# A nanobody at the surface of archease

The target is the protein archease from an unclassified Deltaproteobacteria organism, or possibly one domain of it.

Target sequence: MGYELVEHTADIGIRVWADDAKGLFEEAARGFFDIITDIKNVTAQIERTVTVRGSGWEEVMVAWLTELLYLYEVKGLLFCDFSVAEADRGKVKGIARGERFNEKRHSIKTVVKAVTYHQLEIREQDGRWHTQIIFDI

Starting nanobody: QVQLQESGGGLVQAGGSLRLSCAASGNTSGLYAMGWYRQAPGKEREFVAAIRYDGTTYYADSVKGRFTISRDNAKNTVYLQMNSLKPEDTAVYYCASGGGQYWGQGTQVTVSS

Folding the sequences together gives this model.
Amino acid sequence: MGYELVEHTADIGIRVWADDAKGLFEEAARGFFDIITDIKNVTAQIERTVTVRGSGWEEVMVAWLTELLYLYEVKGLLFCDFSVAEADRGKVKGIARGERFNEKRHSIKTVVKAVTYHQLEIREQDGRWHTQIIFDI
Amino acid sequence: QVQLQESGGGLVQAGGSLRLSCAASGNTSGLYAMGWYRQAPGKEREFVAAIRYDGTTYYADSVKGRFTISRDNAKNTVYLQMNSLKPEDTAVYYCASGGGQYWGQGTQVTVSS
């Protein structure tokens, strides 16, 4: 399981891999928030349940990260820990854990405008799940 | 650094309307989402409405159908049109950037019965 940063010109993204779909969504969210802030400075004080639906893995992934972006932008919540309970081609349900933005403890590294479908493909190969997600910044 | 300045608050009778404005200045290139929050005396601050640069809007359930958020990207200004005001809407209204990095000083809205 893991993620890594992908940079190209004016955009930023992550490559994500995991042993199952649940892990892929968990690691995608972790990498996403590590782009937004230094995730090590975020503590798991508050929980939010997130359920999203879509038509296929890619749409569900975009919906998942976009809902988390909404919670940050609107509720001021930075997340550092994720537990996905259900993941299939039409639905993801999980818990995100974090805390409210605190200017004394947190800094924002990147302002993400959108989670994009650009070159988005979720695939399973040899028991391993992979994706690459590009963010509009 | 970004500065947010609210205006348009005041005293209004129940059933009336007010329009709040929030002008952003400084390095505004990172202000993709902006919104309105309110805090009544003795209560926690609560979300009211938000709008993204692309025009997508969000509303708290308590204000849907009564409040409308809009933005003028050329002026870096966000507006909150508040119709059918109720005494429960009485609060200090704050403009904020997405994620809560930047906040205005607040403007008082008082709705009398």

Both chains are numbered sequentially, without an antibody numbering scheme. All structures and effects on binding here come from a computer model's assessment of the interface, and none is measured.

The starting binder sits against a helical stretch of the target. Target E73 forms a salt bridge with R52 of the binder's CDR2, shares a backbone hydrogen bond with G99 of CDR3, and touches A33 of CDR1. Next to it, target V74 lies against binder F47 and Y58, and its backbone hydrogen-bonds to framework residue Y37. Binder Y58 also reaches target Y70.

Beyond the helix, target K113 rests against binder Y32 and hydrogen-bonds through its backbone to binder R52. Binder Q101 leans on the target loop residues F101 and I108.

Every mutation is in the binder. Each candidate is made from and compared with the current lead, which is initially the starting design.

## CDR3 and the target helix

Problem: What happens with G30->R + Y58->R + G98->L + G99->S?

Solution: The candidate ranks lower, and the model cannot place it confidently. It gives up the aromatic ring lying on target Y70 and V74 and adds side chains to three glycines, including the one bonded to target E73. Lost packing or crowding could be responsible, but the four effects cannot be separated.

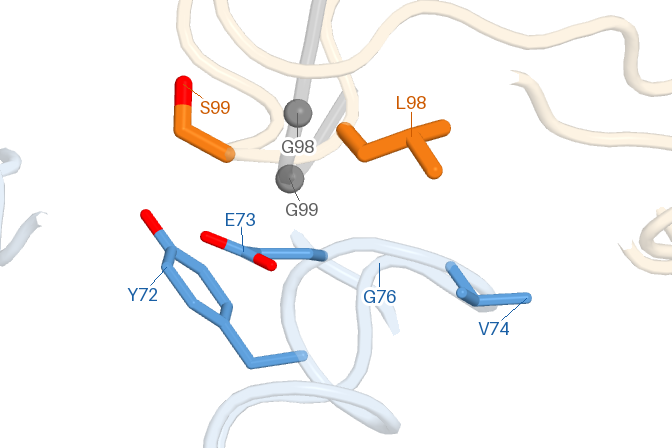
G99->S and G98->L near target Y72, E73, V74 and G76, with old side chains gray, new ones orange and target residues blue. In every panel, a dashed line is a polar contact in that particular model; the text counts only contacts that most of the models share.

Problem: How does Y32->R + G98->K + G99->F + Q101->V fare?

Solution: Predicted affinity decreases, again without a reliable pose. Arginine brings positive charge to the position beside target K113, while two CDR3 glycines become bulky and the glutamine on target F101 and I108 is shortened. Repulsion and poor fit are both plausible. The starting design remains the current lead.

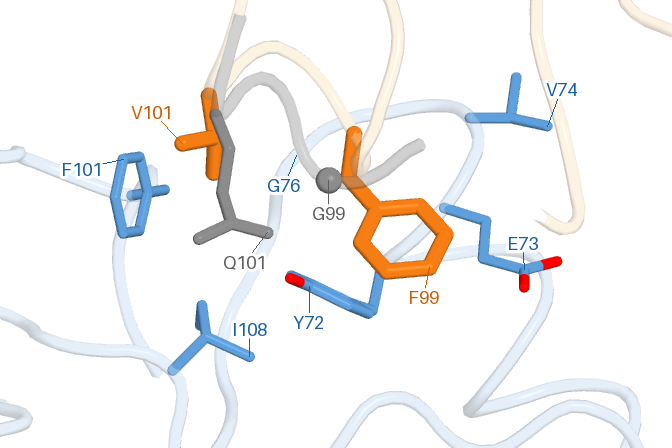
G99->F and Q101->V, laid onto the earlier pose, near target Y72, E73, F101 and I108.

## CDR1 between target E73 and K113

Problem: What does A33->V do on its own?

Solution: It makes a far better predicted binder and becomes the current lead. Like alanine, valine touches target E73, and its two extra methyl groups probably fill the space there more snugly. Neighboring binder Y32 gains contact with target V111 and I137, while binder Q101 loses target F101. Part of the benefit may therefore come from a shift in how the binder sits.

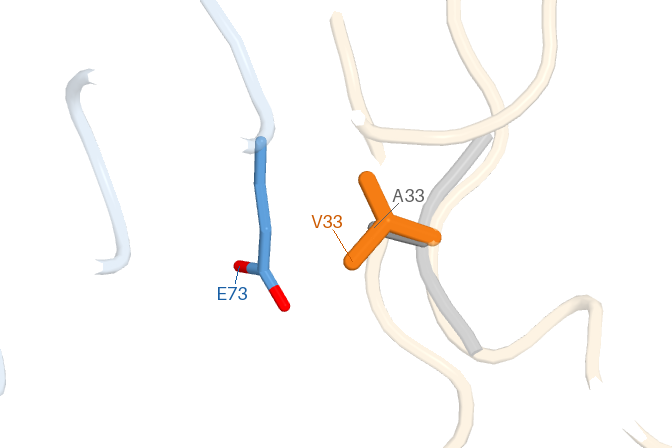
A33->V beside target E73.

Problem: How does G30->L + V33->F + G100->R + Q101->R compare?

Solution: It ranks far lower, with no dependable pose. Phenylalanine may be too large for valine's place against target E73. However, arginines also replace the glutamine on target I108 and the glycine grazing target F101, and leucine replaces the glycine near target V111, so the cause stays open.

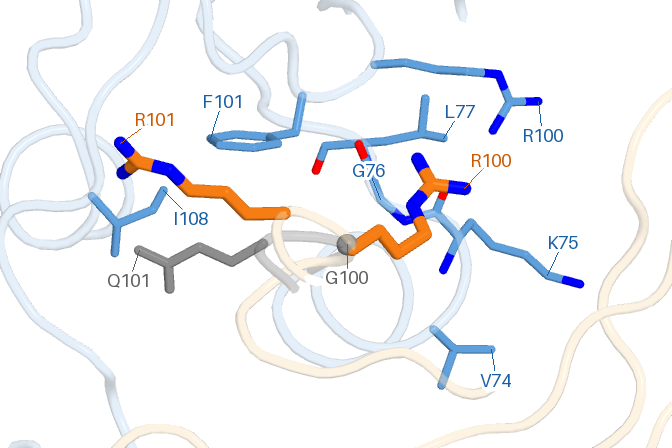
Q101->R and G100->R, laid onto the earlier pose, near target K75, G76, F101 and I108.

Problem: What is the effect of Y32->Q + R52->F + G99->I?

Solution: The calculation strongly disfavors it and finds no convincing arrangement. The tyrosine covering target V111, V112, K113 and I137 is gone, and phenylalanine cannot supply arginine's salt bridge to target E73. A branched side chain also arrives at binder position 99. Any of these could contribute.

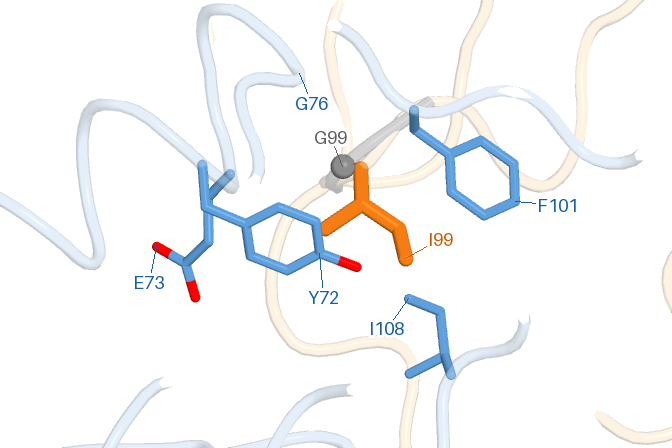
G99->I, laid onto the earlier pose, near target Y72, E73, F101 and I108.

Problem: What about Y32->D alone?

Solution: Predicted affinity decreases sharply, and the pose becomes uncertain. A short, charged aspartate cannot cover target V111, V112, K113 and I137 as the ring does. The likely reading is that this particular lead depends on that packing and has nothing to compensate for its loss.

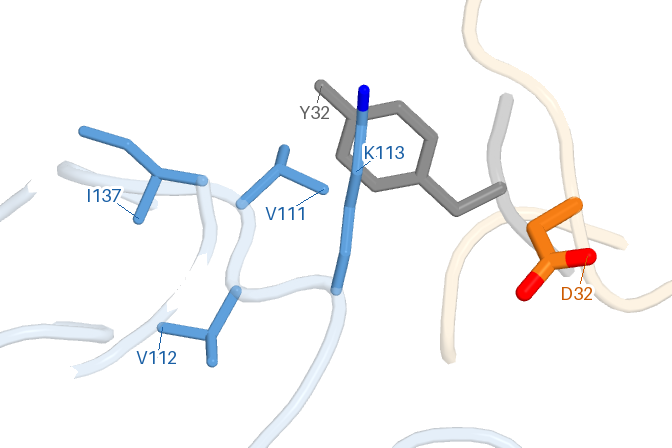
Y32->D near target V111, V112, K113 and I137.

Problem: Where does Y32->D + A50->G + Y53->F rank?

Solution: Far below the current lead, with no trustworthy pose. Binder A50 and Y53 only brush target V74 and K113, respectively, and trimming them does not rescue the aspartate. The current lead still carries only A33->V.

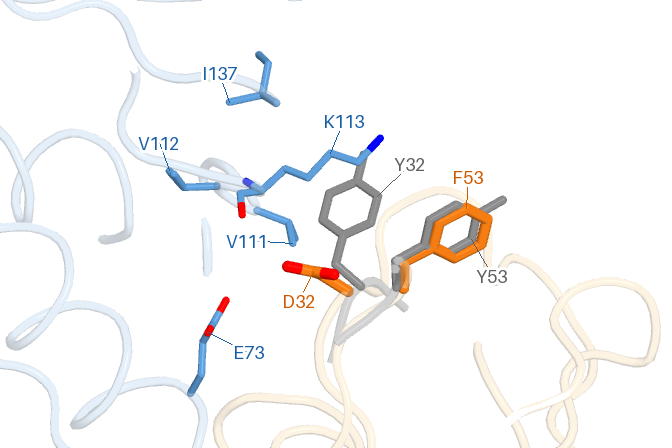
Y32->D and Y53->F, laid onto the earlier pose, near target E73, V111 and K113.

## CDR2 and CDR3 along the helix

Problem: What follows from Y53->Q + Y58->F + G99->Y + G100->M?

Solution: This is a poorer predicted binder. Binder F58 keeps the contacts with target Y70 and V74, M100 reaches target K75, and Q53 makes no lasting contact. Binder Y99 lies on target Y72 and E73 but lacks glycine's backbone hydrogen bond. Elsewhere, binder Y32 loses target I137, and binder Q101 trades target I108 for F101. The new packing apparently fails to offset the losses.

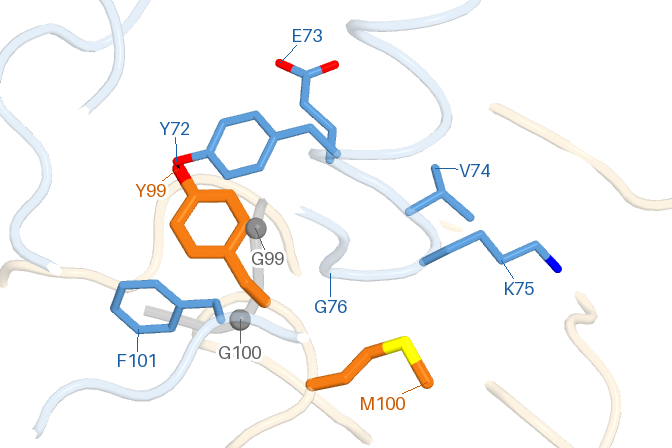
G99->Y and G100->M near target Y72, E73, K75 and F101.

Problem: How does the model judge Y32->R + Y58->V + G99->I + G100->A?

Solution: It predicts a strongly destabilized complex and settles on no clear pose. Two aromatic rings disappear, one from target K113 and its neighbors and one from target Y70 and V74. The glycine bonded to target E73 is replaced too, so no single mutation can be blamed.

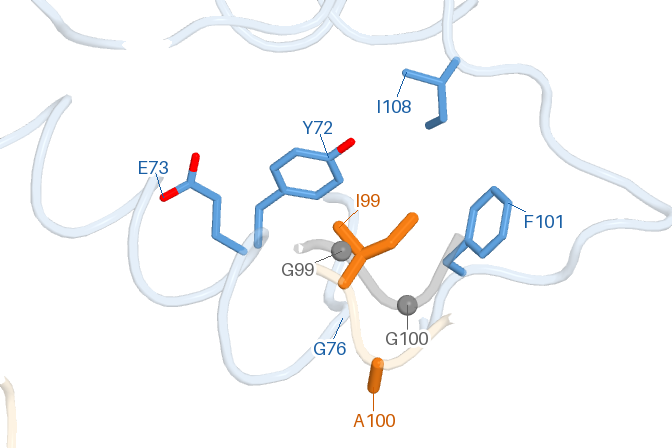
G99->I and G100->A near target Y72, E73, G76 and F101.

## The CDR1 and CDR3 flanks

Problem: What does G30->S + Y32->D + G100->L bring?

Solution: Predicted affinity increases, and this candidate becomes the current lead. Where glycine only grazed target F101, binder L100 now rests on target K75 and G76, and binder Q101 regains target F101. Binder S30, like the glycine before it, hardly reaches target V111.

There are apparent costs. Of tyrosine's contacts, binder D32 keeps only target K113, and it sits near the like charge of target E73. Binder R52 also loses its hydrogen bond to the target K113 backbone. Since Y32->D alone ranks far lower, its partners evidently change the balance. Leucine's packing is the likelier explanation, though it is not tested separately.

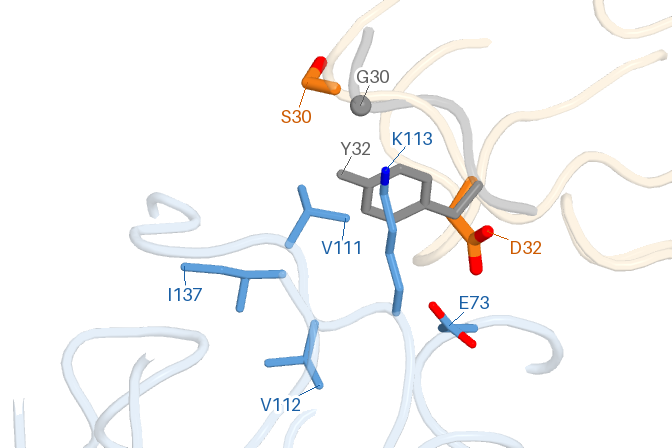
Y32->D and G30->S near target E73, V111 and K113.

Problem: What is the result of D32->E + M34->L + D54->G + Y58->F?

Solution: The calculation favors it, and all four mutations carry forward. Binder E32 stays against target K113 without the close approach to target E73, and binder R52 recovers its hydrogen bond to the target K113 backbone. The longer acid may hold its charge in a more comfortable place. Binder F58 keeps target Y70 but loses V74, and positions 34 and 54 have no steady contact before or after. The gain belongs to the set as a whole.

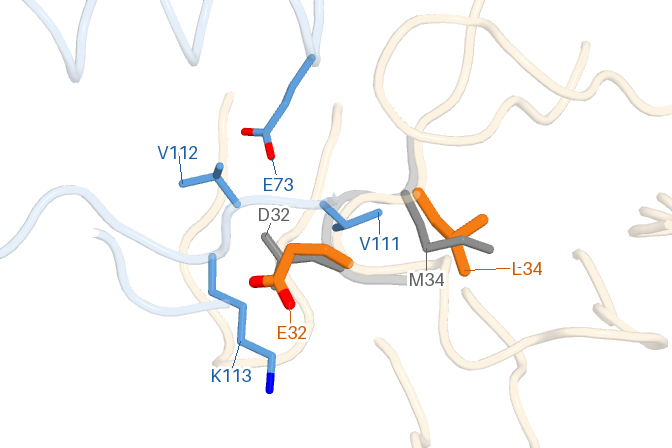
D32->E and M34->L near target E73, V111 and K113.

## Around target Y72 and E73

Problem: How does S30->T + R52->K + G99->N + L100->V perform?

Solution: It ranks much lower. Binder K52 keeps both of arginine's interactions, and N99 keeps the backbone bond to target E73 while adding contact with target Y72. The shorter V100 only skims target V74, K75 and G76, and T30 drifts from target V111. Losing leucine's reach may matter, but the contacts do not fully explain so large a drop.

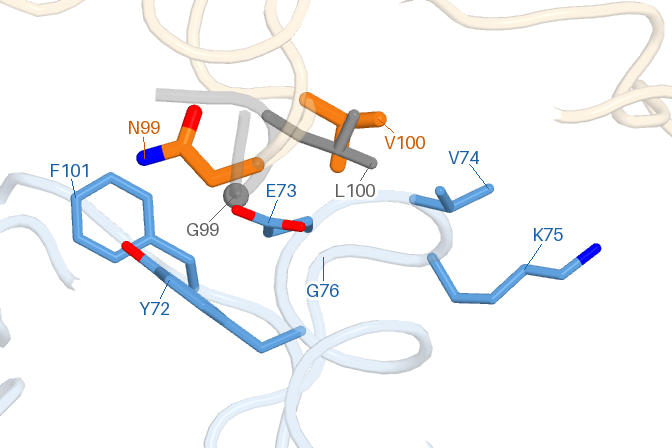
G99->N and L100->V near target Y72, E73, K75 and G76.

Problem: What does G98->T do by itself?

Solution: Predicted affinity is essentially unchanged, so the current lead stays. Threonine settles against target Y72 and E73, which glycine only brushes, and binder Q101 gains a hydrogen bond to target Y72. There seems to be room for a small side chain, but the added contacts bring no clear benefit.

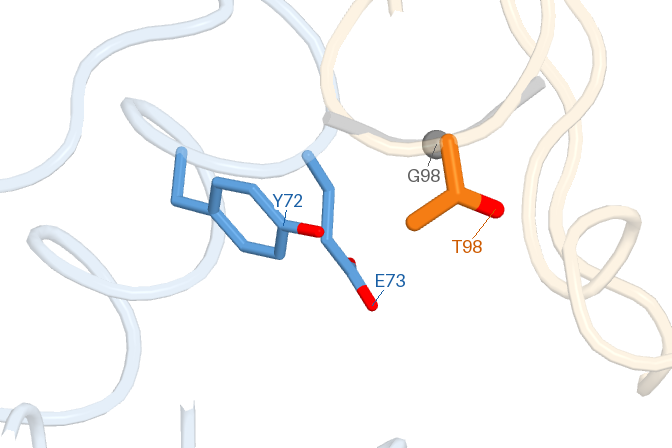
G98->T beside target Y72 and E73.

Problem: What does G99->L do by itself?

Solution: It is predicted to destabilize the complex greatly. The contacts do not show why: leucine keeps the backbone bond to target E73 and adds packing with target Y72, F101 and I108. Glycine may allow a backbone shape or close approach that side chains strain. That inference fits every replacement tried here, whether small, polar, branched or aromatic.

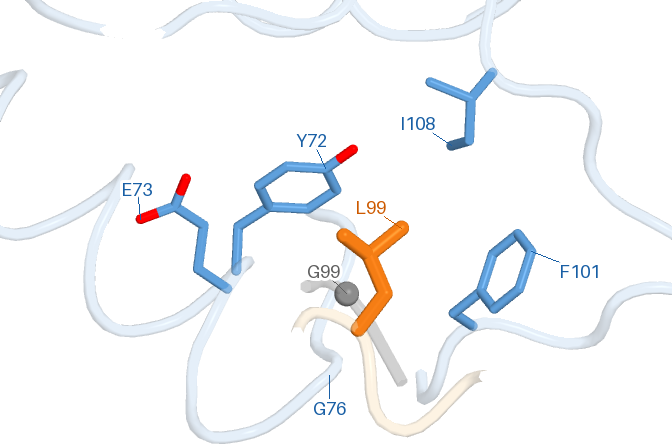
G99->L near target Y72, E73, F101 and I108.

Problem: Where does S30->V + L100->V + Q101->L land?

Solution: It is a much poorer predicted binder, with no secure pose. Valine again shortens the side chain on target K75 and G76, a possible cause shared with the other L100->V candidate. The glutamine on target F101 and I108 and the serine near target V111 also become hydrophobic, which prevents a firm assignment.

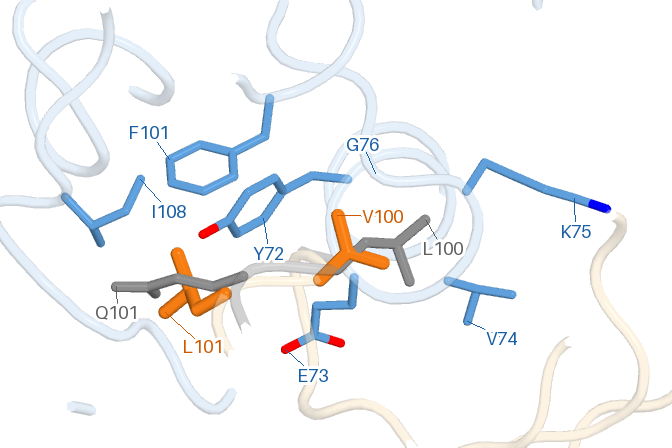
L100->V and Q101->L near target K75, G76, F101 and I108.

Problem: What comes of S30->G + E32->V + R52->Y + Q101->V?

Solution: Predicted affinity decreases steeply. Binder Y52 only grazes target Y70, E73 and V74, losing both the salt bridge and the bond to the target K113 backbone, which is probably the main cost. Binder V101 keeps target F101 but loses I108, and G30 remains marginal. Contact between binder V32 and target V111, and another hydrogen bond from the binder G99 backbone to target E73, do not compensate.

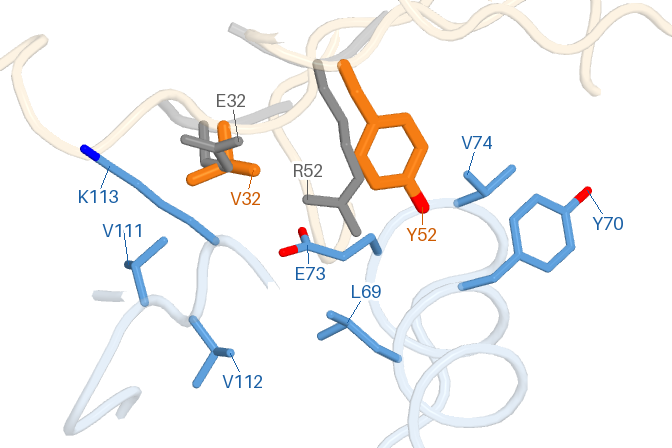
E32->V and R52->Y near target Y70, E73, V111 and K113.

## The whole interface

The best design carries G30->S + Y32->E + A33->V + M34->L + D54->G + Y58->F + G100->L. It ranks far above the start, with a confidently predicted interface.

Final nanobody: QVQLQESGGGLVQAGGSLRLSCAASGNTSSLEVLGWYRQAPGKEREFVAAIRYGGTTFYADSVKGRFTISRDNAKNTVYLQMNSLKPEDTAVYYCASGGLQYWGQGTQVTVSS

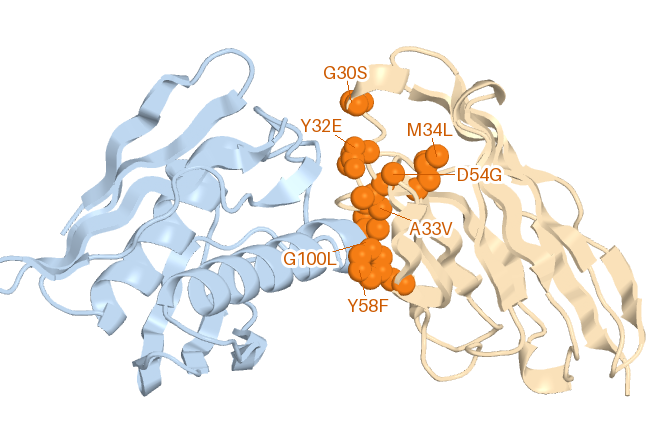
The final complex, with the target pale blue, the binder pale orange and side chains that differ from the start as orange spheres.

The predictions favor a binder organized around target E73, with valine at binder position 33 for packing, arginine at 52 for the salt bridge, and glycine at 99 for the backbone hydrogen bond. Single mutations support the valine and glycine, while the case for arginine rests on combined changes.

Around that center, the favored design keeps binder Y37 and F47 on target V74, an aromatic ring at 58 on target Y70, leucine at 100 on target K75 and G76, and Q101 on the target's hydrophobic loop residues. Binder position 32, against target K113, depends on context: tyrosine suits the earlier leads, while glutamate serves in the design containing S30 and L100.

The calculations argue against adding a side chain at binder position 99 or swapping Y32 for aspartate alone. Less directly, they also discourage removing the positive charge at 52 or shortening L100. Extra contacts do not by themselves raise predicted affinity at this site.